User: How does a small helical protein grip a surface where greasy aromatic rings lie among charged side chains? My target is a TlpA family protein disulfide reductase from the Bacteroidota/Chlorobiota group.

Target sequence: MKTVFYSIIFSSYLLFPSALPAQKKANLEGIAIGGTAPEIELPTVDGEVFRLSQLRGKLVLLDFWASWCAPCRRKMPRLLEVYDKYKNTGFDEGEKGFEIVLVSLDRNDNYWKSSIKKDSTGILLNVGDMKGWDCAAAKKYNVRIIPSSVLLDGKGKIIAIDLSPKDLSKKLKRLKRGGWFWF

Starting minibinder: MTEKEKREVEIILAQMEQMEKEGDDPEEYLPPLVNYLSGALPGIKIKKGENYKEFKKYLKELLKQ

A model of the two together, with the target as the first chain:
Amino acid sequence: MKTVFYSIIFSSYLLFPSALPAQKKANLEGIAIGGTAPEIELPTVDGEVFRLSQLRGKLVLLDFWASWCAPCRRKMPRLLEVYDKYKNTGFDEGEKGFEIVLVSLDRNDNYWKSSIKKDSTGILLNVGDMKGWDCAAAKKYNVRIIPSSVLLDGKGKIIAIDLSPKDLSKKLKRLKRGGWFWF
Amino acid sequence: MTEKEKREVEIILAQMEQMEKEGDDPEEYLPPLVNYLSGALPGIKIKKGENYKEFKKYLKELLKQ
Repeated sequence: MKTVFYSIIFSSYLLFPSALPAQKKANLEGIAIGGTAPEIELPTVDGEVFRLSQLRGKLVLLDFWASWCAPCRRKMPRLLEVYDKYKNTGFDEGEKGFEIVLVSLDRNDNYWKSSIKKDSTGILLNVGDMKGWDCAAAKKYNVRIIPSSVLLDGKGKIIAIDLSPKDLSKKLKRLKRGGWFWF
Repeated sequence: MTEKEKREVEIILAQMEQMEKEGDDPEEYLPPLVNYLSGALPGIKIKKGENYKEFKKYLKELLKQ
């Protein structure tokens, strides 16, 4: 009995540290409400350099997606409606406008571009480096599943994570300047 | 396959299962799924298969190797 017990403990102890599968990290680990959103520097679909800091002064939705992600693409019509409604809105903290940045985890720019065309998302800011899960922004944000999204205020501060399009619309309505105020 | 490559296949299988559960048209997404994995698994010739069902079966077999 003692010998068997020691063998089990010894075997478990020796195998645990080295035999454990890679620990799965939480999605968006280190991305917390109240924190500063990490800088993004990625090419646009048109080949220009995008930097997230260029959008200071606006509310910004970062949306991580791919052409192969059906639930990501299913959200696009609703996201376009929210964008159209709020793109020119003034908000409580002085933000002027709302932008959606679609960060693609595609590995092929033809499928990326054809999905933008099919979904009519070309009016949004489309960025990506064609590196799949090794996308520079996806690594900085610790994106482990898609769809994933982060809402930023005009100072680049994280104010919400993984809002549905419905909850995004409700959030933007509450932040709208004069939406509940005197004229 | 490396652990990273296995993770890529597992992510795609999870996506395919989610599409079935939600009633998405799987044949619409087959070309971009195949293309993505071809880039993610450069040392492996991805079999296109004739349809979504055969591709899913192929991916499950690939994980067993």

Expert: It has to cover the rings while leaving the charges with partners or water. Here two binder helices lie across target W68, W133 and Y111, with target R74 and R107 nearby. Every structure and binding effect here is a computational prediction, not a measurement. Each trial is compared with the parent sequence, the best design so far.

User: Is the E8A variant a tighter or a looser binder?

Expert: Looser, by prediction. Binder E8, on the first helix, forms a salt bridge with target R107. Alanine cannot, which may be why the variant has no reliable pose.

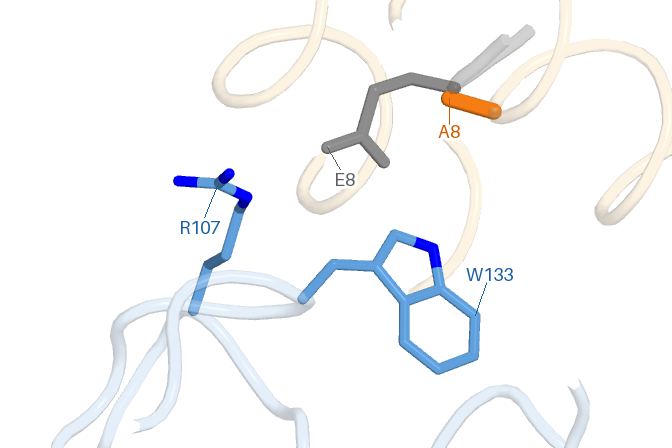
E8A near target R107 and W133, with the old side chain gray, the new one orange and target residues blue. Throughout, dashed lines are the polar contacts of just the one model drawn; only those that persist from model to model count as bonds in the text.

User: Would dropping G39R from the panel mean missing a better binder?

Expert: No, predicted binding is about the same. On the second helix, glycine only grazes target R107. Arginine hydrogen-bonds to that residue's backbone and rests against it and target N108, to no evident benefit.

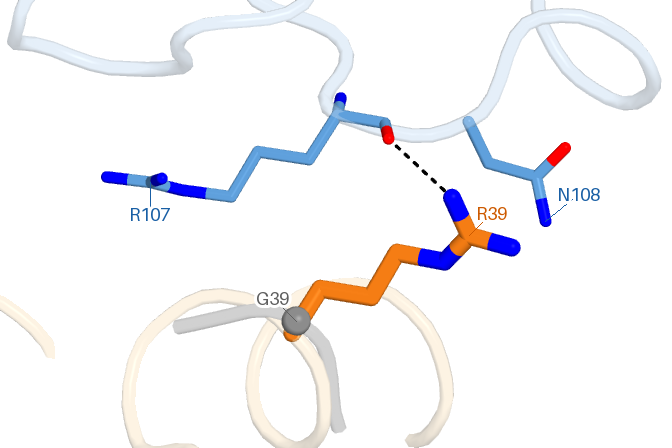
G39R beside target R107 and N108.

User: Would N35E make the binder better?

Expert: Probably not; it looks unchanged. Both side chains lie against target N108 and Y111, and glutamate's added hydrogen bond to N108 brings no predicted gain.

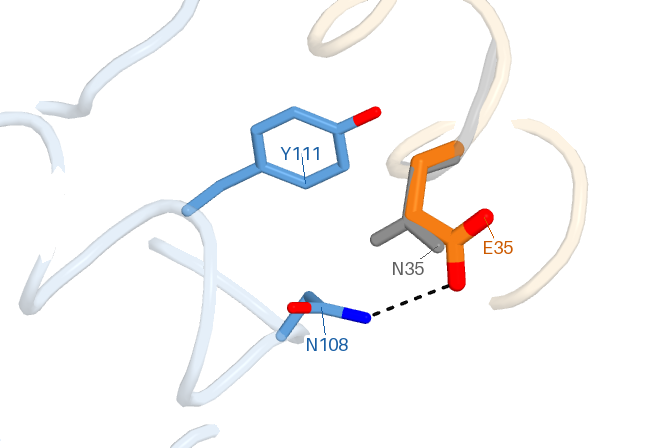
N35E beside target N108 and Y111.

User: How would Q15R change engagement with the target?

Expert: It is predicted to weaken it greatly. Glutamine, on the first helix, sits against target W68, C69 and P71. Arginine yields no dependable pose, perhaps because this largely nonpolar patch accommodates charge poorly.

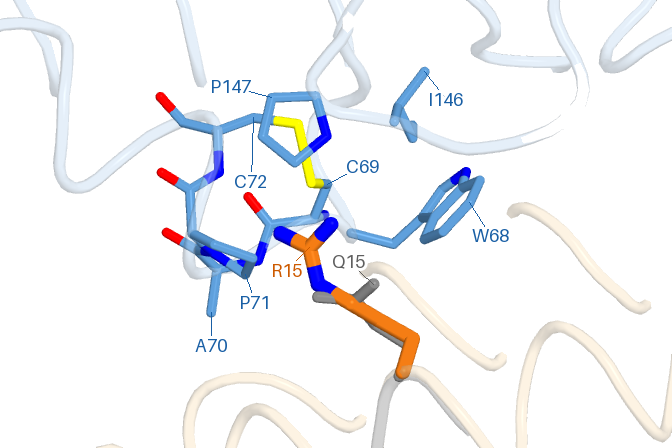
Q15R, overlaid on the parent pose, near target W68, C69 and P71.

User: Is Q15Y tighter or looser?

Expert: Much tighter, as modelled. Tyrosine keeps glutamine's three contacts and reaches target I146, packing against it and hydrogen-bonding to its backbone. A broad ring with a polar tip seems to suit this patch. Q15Y enters the parent sequence.

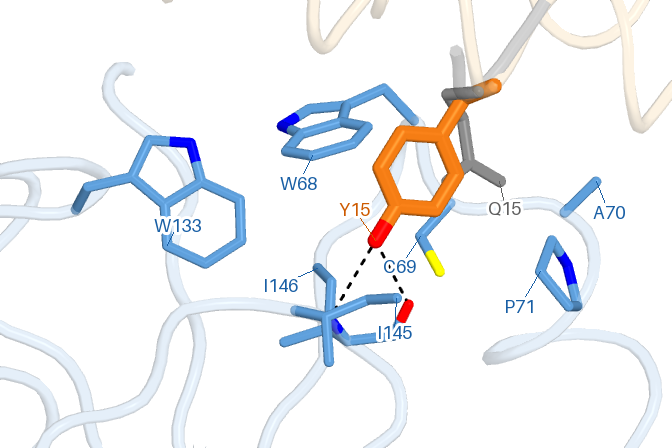
Q15Y among target W68, P71 and I146.

User: Would I miss anything by dropping the combination R7N, I12Y, P31W and A40W?

Expert: No, predicted binding falls sharply, with no trustworthy pose. Binder R7 has no steady contact, but I12, P31 and A40 touch target W68, Y111 and R107 respectively. Three larger rings may crowd the interface, though no single swap can be blamed.

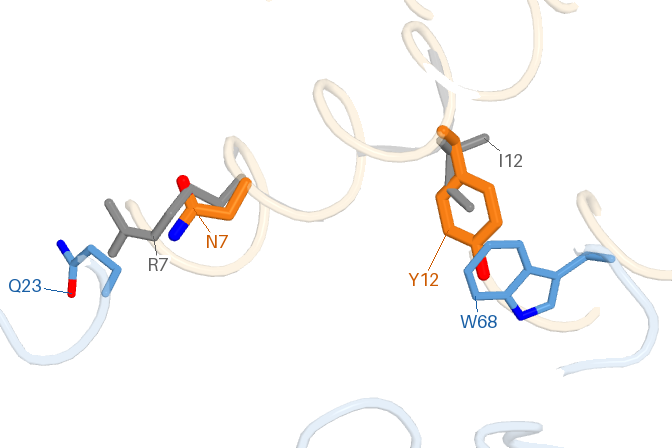
I12Y and R7N, overlaid on the parent pose, near target Q23 and W68.

User: Would P31D improve the binder?

Expert: Probably, yes, and it joins the parent sequence. Proline and aspartate both lie against target Y111 from the second helix, so the contacts don't explain the predicted gain.

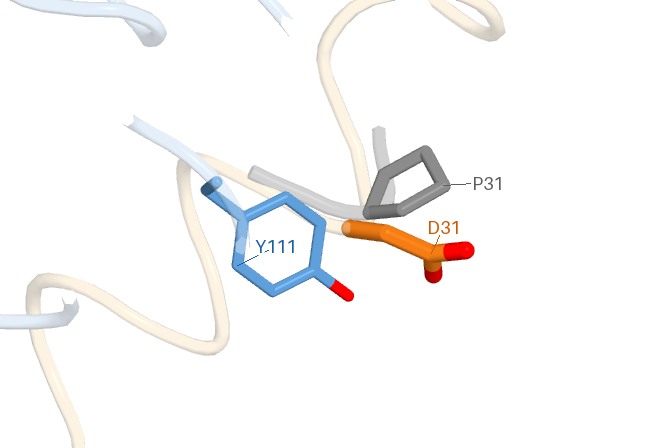
P31D beside target Y111.

User: What do R7F, E8Q, I11M and D24V together do to engagement?

Expert: They weaken it greatly in the prediction, leaving the pose uncertain. In the parent, binder I11 touches target W133, while E8 and loop residue D24 pair with target R107 and R74. Neutralizing both acids plausibly hurts, but the swaps aren't separated.

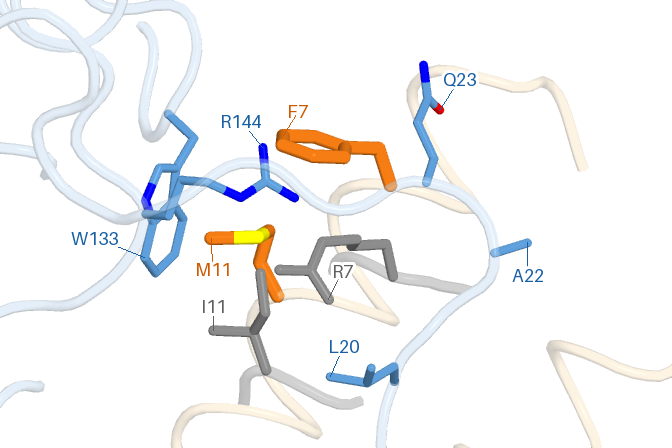
I11M and R7F near target L20, W133 and R144.

User: Does D31V bind more tightly or more loosely?

Expert: More loosely, by prediction. Valine still touches target Y111, but neighboring binder P32 no longer does. Since aspartate also beats proline, this position may prefer a polar side chain.

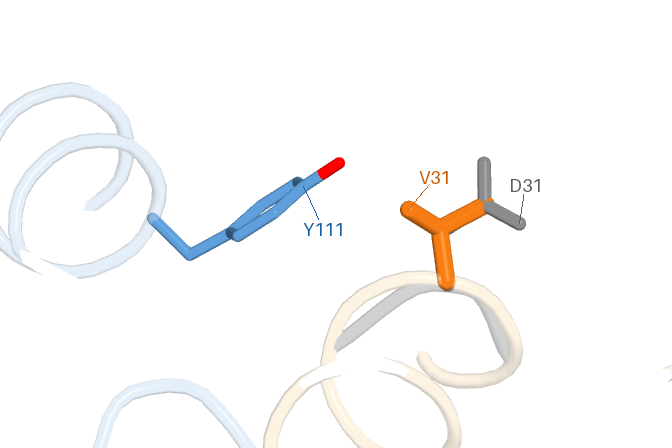
D31V beside target Y111.

User: I'm tempted to drop M19Q. Would I lose a better binder?

Expert: No, computed binding declines. Methionine, on the first helix, covers target A70, whereas glutamine moves to target P71. Binder Y15 trades its hold on target I146 for hydrogen bonds to the target backbone at W68 and A70, possibly a poor exchange.

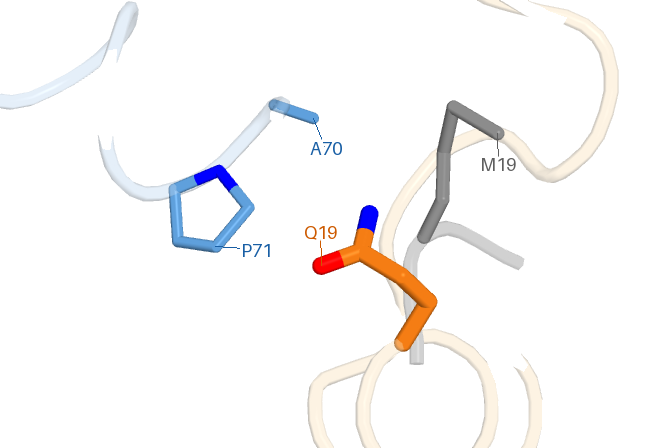
M19Q beside target A70 and P71.

User: Would M19Q with E22D, P32K and L33M make it better?

Expert: Probably, and by a large predicted margin. Binder Q19 now touches target A70 and P71 and hydrogen-bonds to the A70 backbone. D22 forms a salt bridge with target R74, which E22 merely touched. K32 keeps proline's contacts with target W68 and Y111 and adds S67, despite the like charge of R73 nearby. M33 only brushes target W68, where leucine packed.

Elsewhere, binder E28 pairs with target R73, and binder D31 leaves target Y111. All four swaps enter the parent sequence and share the credit. Since M19Q alone is unfavorable, its effect may depend on its neighbors.

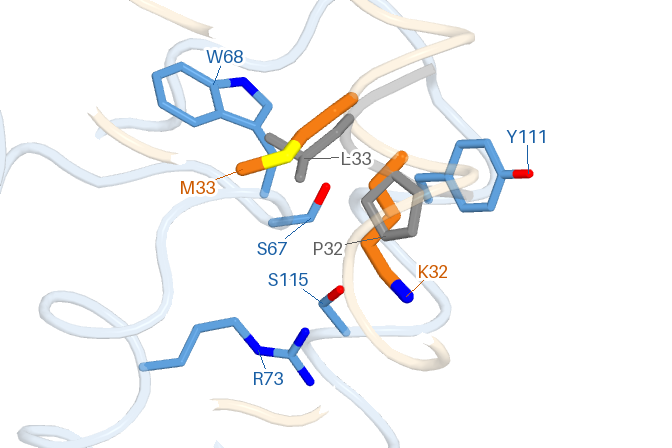
P32K and L33M near target S67, W68, R73 and Y111.

User: How would E8Y, E10V, A14F and Y36L together change engagement?

Expert: They are expected to weaken it severely, and no convincing pose emerges. Binder E10 and A14 normally touch target P21 and L20. Tyrosine cannot replace E8's salt bridge, nor leucine Y36's hydrogen bonds to target W133, so either loss could contribute.

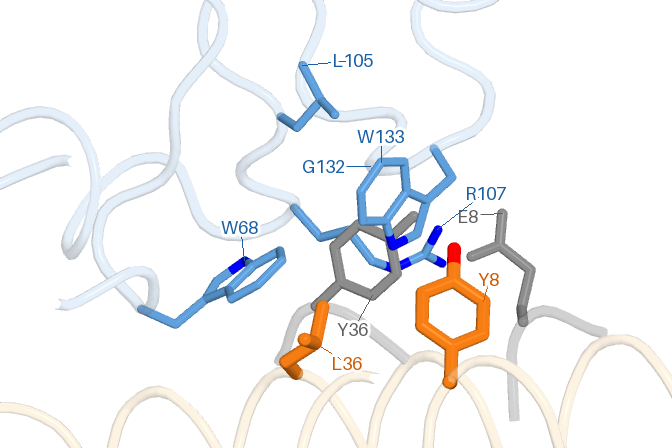
Y36L and E8Y near target W68, R107 and W133.

User: Is E10I tighter or looser?

Expert: Neither; predicted affinity roughly matches the parent's. Glutamate touches target P21 and isoleucine finds no lasting partner, so that contact appears dispensable.

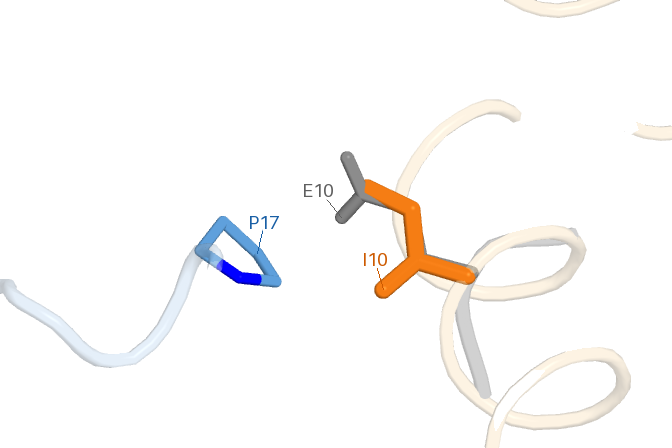
E10I near target P17, with the parent overlaid on the new pose.

User: Would leaving out E8D cost me a better binder?

Expert: No, modelled binding drops steeply. Aspartate keeps the charge but is one carbon shorter, losing the salt bridge to target R107 and only skimming target W133. Binder K4 also ends up near R107's like charge. Reach seems to matter as well as charge.

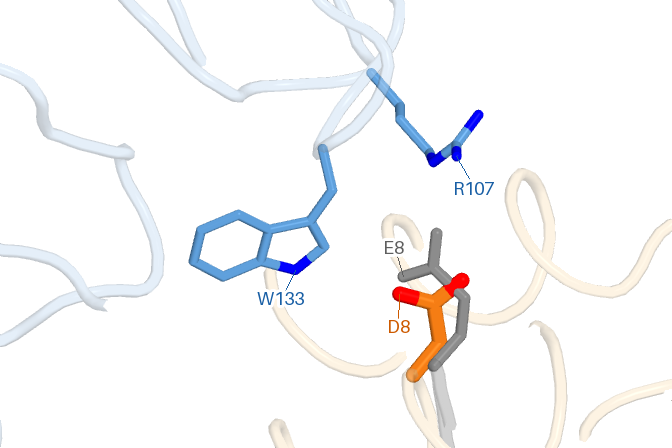
E8D near target R107 and W133.

User: Would E10D be an improvement?

Expert: Probably not; predicted binding looks unchanged. Like isoleucine, aspartate gives up target P21 at no apparent cost.

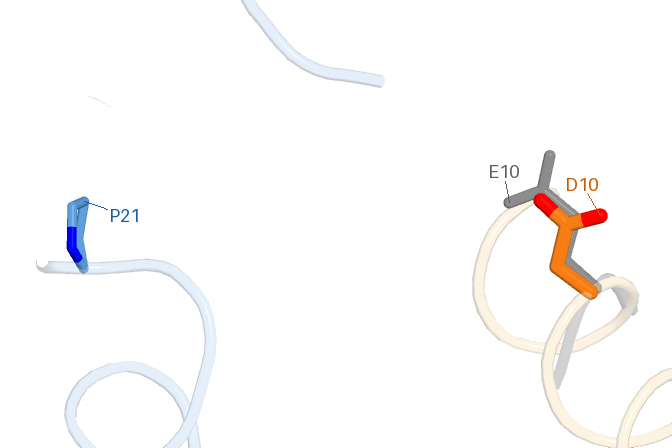
E10D near target P21.

User: How does Y15R affect engagement?

Expert: It weakens it greatly, by prediction. Arginine keeps the hydrogen bond to the target I146 backbone and touches target W68 and P71, but loses tyrosine's packing against target L20 and I146. The hydrogen bond alone apparently cannot stand in for the ring.

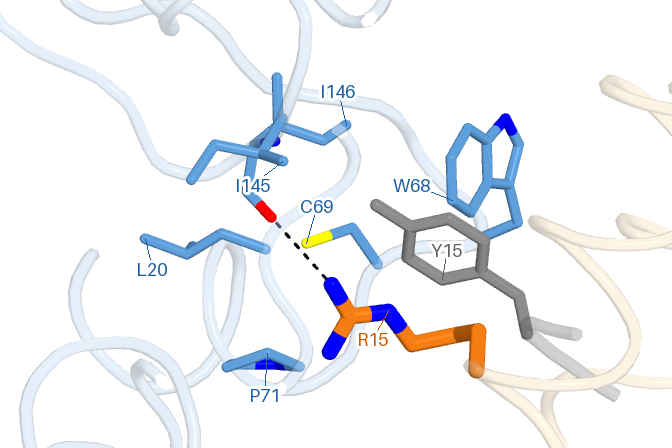
Y15R among target L20, W68, P71 and I146.

User: Is a variant with E10Q, E28D, K32E and Y36W tighter or looser?

Expert: Far looser, as computed. Binder Q10 leaves target P21, and the shorter D28 loses salt bridges to target R73 and K118. E32 keeps lysine's packing without the like-charge pairing. W36 still covers target W68 and R107, but trades tyrosine's hydrogen bonds with target W133 for one to the target L105 backbone. The blame can't be apportioned.

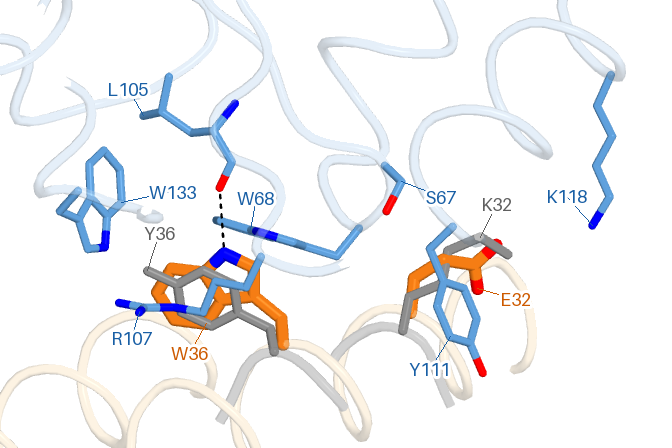
Y36W and K32E near target W68, L105, Y111 and W133.

User: Would dropping Y36E mean missing a better binder?

Expert: No, predicted binding is much weaker. Tyrosine lies against target W68, R107 and G132 and hydrogen-bonds to target W133. Glutamate instead hydrogen-bonds to W68 and pairs with R107, and the pose shifts. Binder K4, E8 and I11 lose target D134, R107 and W133 respectively, so the new salt bridge seems to come at the first helix's expense.

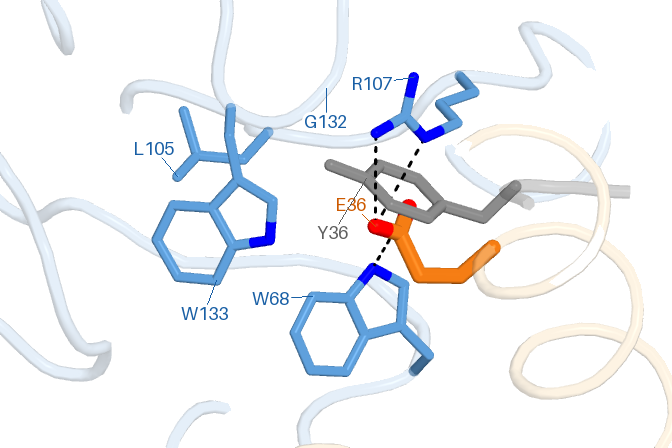
Y36E among target W68, R107 and W133.

User: Which design comes out best overall?

Expert: The one carrying Q15Y, M19Q, E22D, P31D, P32K and L33M. It has a confidently modelled interface and is predicted to bind far better than the start.

Final sequence: MTEKEKREVEIILAYMEQQEKDGDDPEEYLDKMVNYLSGALPGIKIKKGENYKEFKKYLKELLKQ

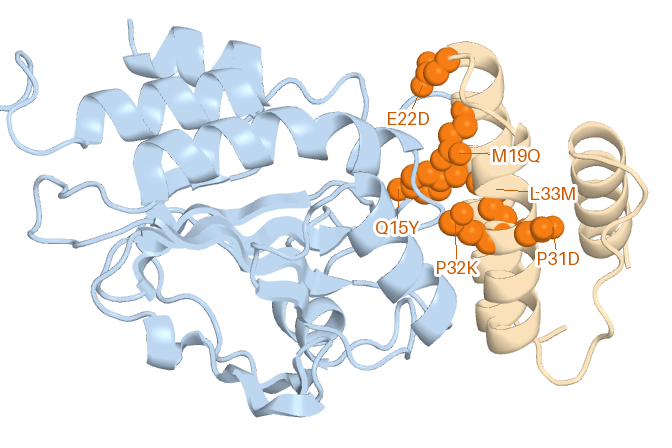
The final complex, with the target pale blue, the binder pale orange and side chains changed from the start as orange spheres.

User: So what does this target want from a binder?

Expert: The predictions favor two tyrosines flanking target W68: binder Y15, which packs and hydrogen-bonds at target I146, and binder Y36, which hydrogen-bonds to target W133. Binder I11 and I12 add nonpolar cover for the two tryptophans. Binder position 8 needs glutamate's charge and reach for target R107, while the acids at 22, 24 and 28 meet target R74, R73 and K118, though none is tested alone. Aspartate is preferred at binder position 31, and Q19, D22, K32 and M33 are supported only as a set.

Binder positions 10, 35 and 39 tolerate the single swaps tried, without gain. The predictions argue against arginine at 15, glutamate at 36, shortening or neutralizing E8, and accepting a new polar contact that displaces existing ones.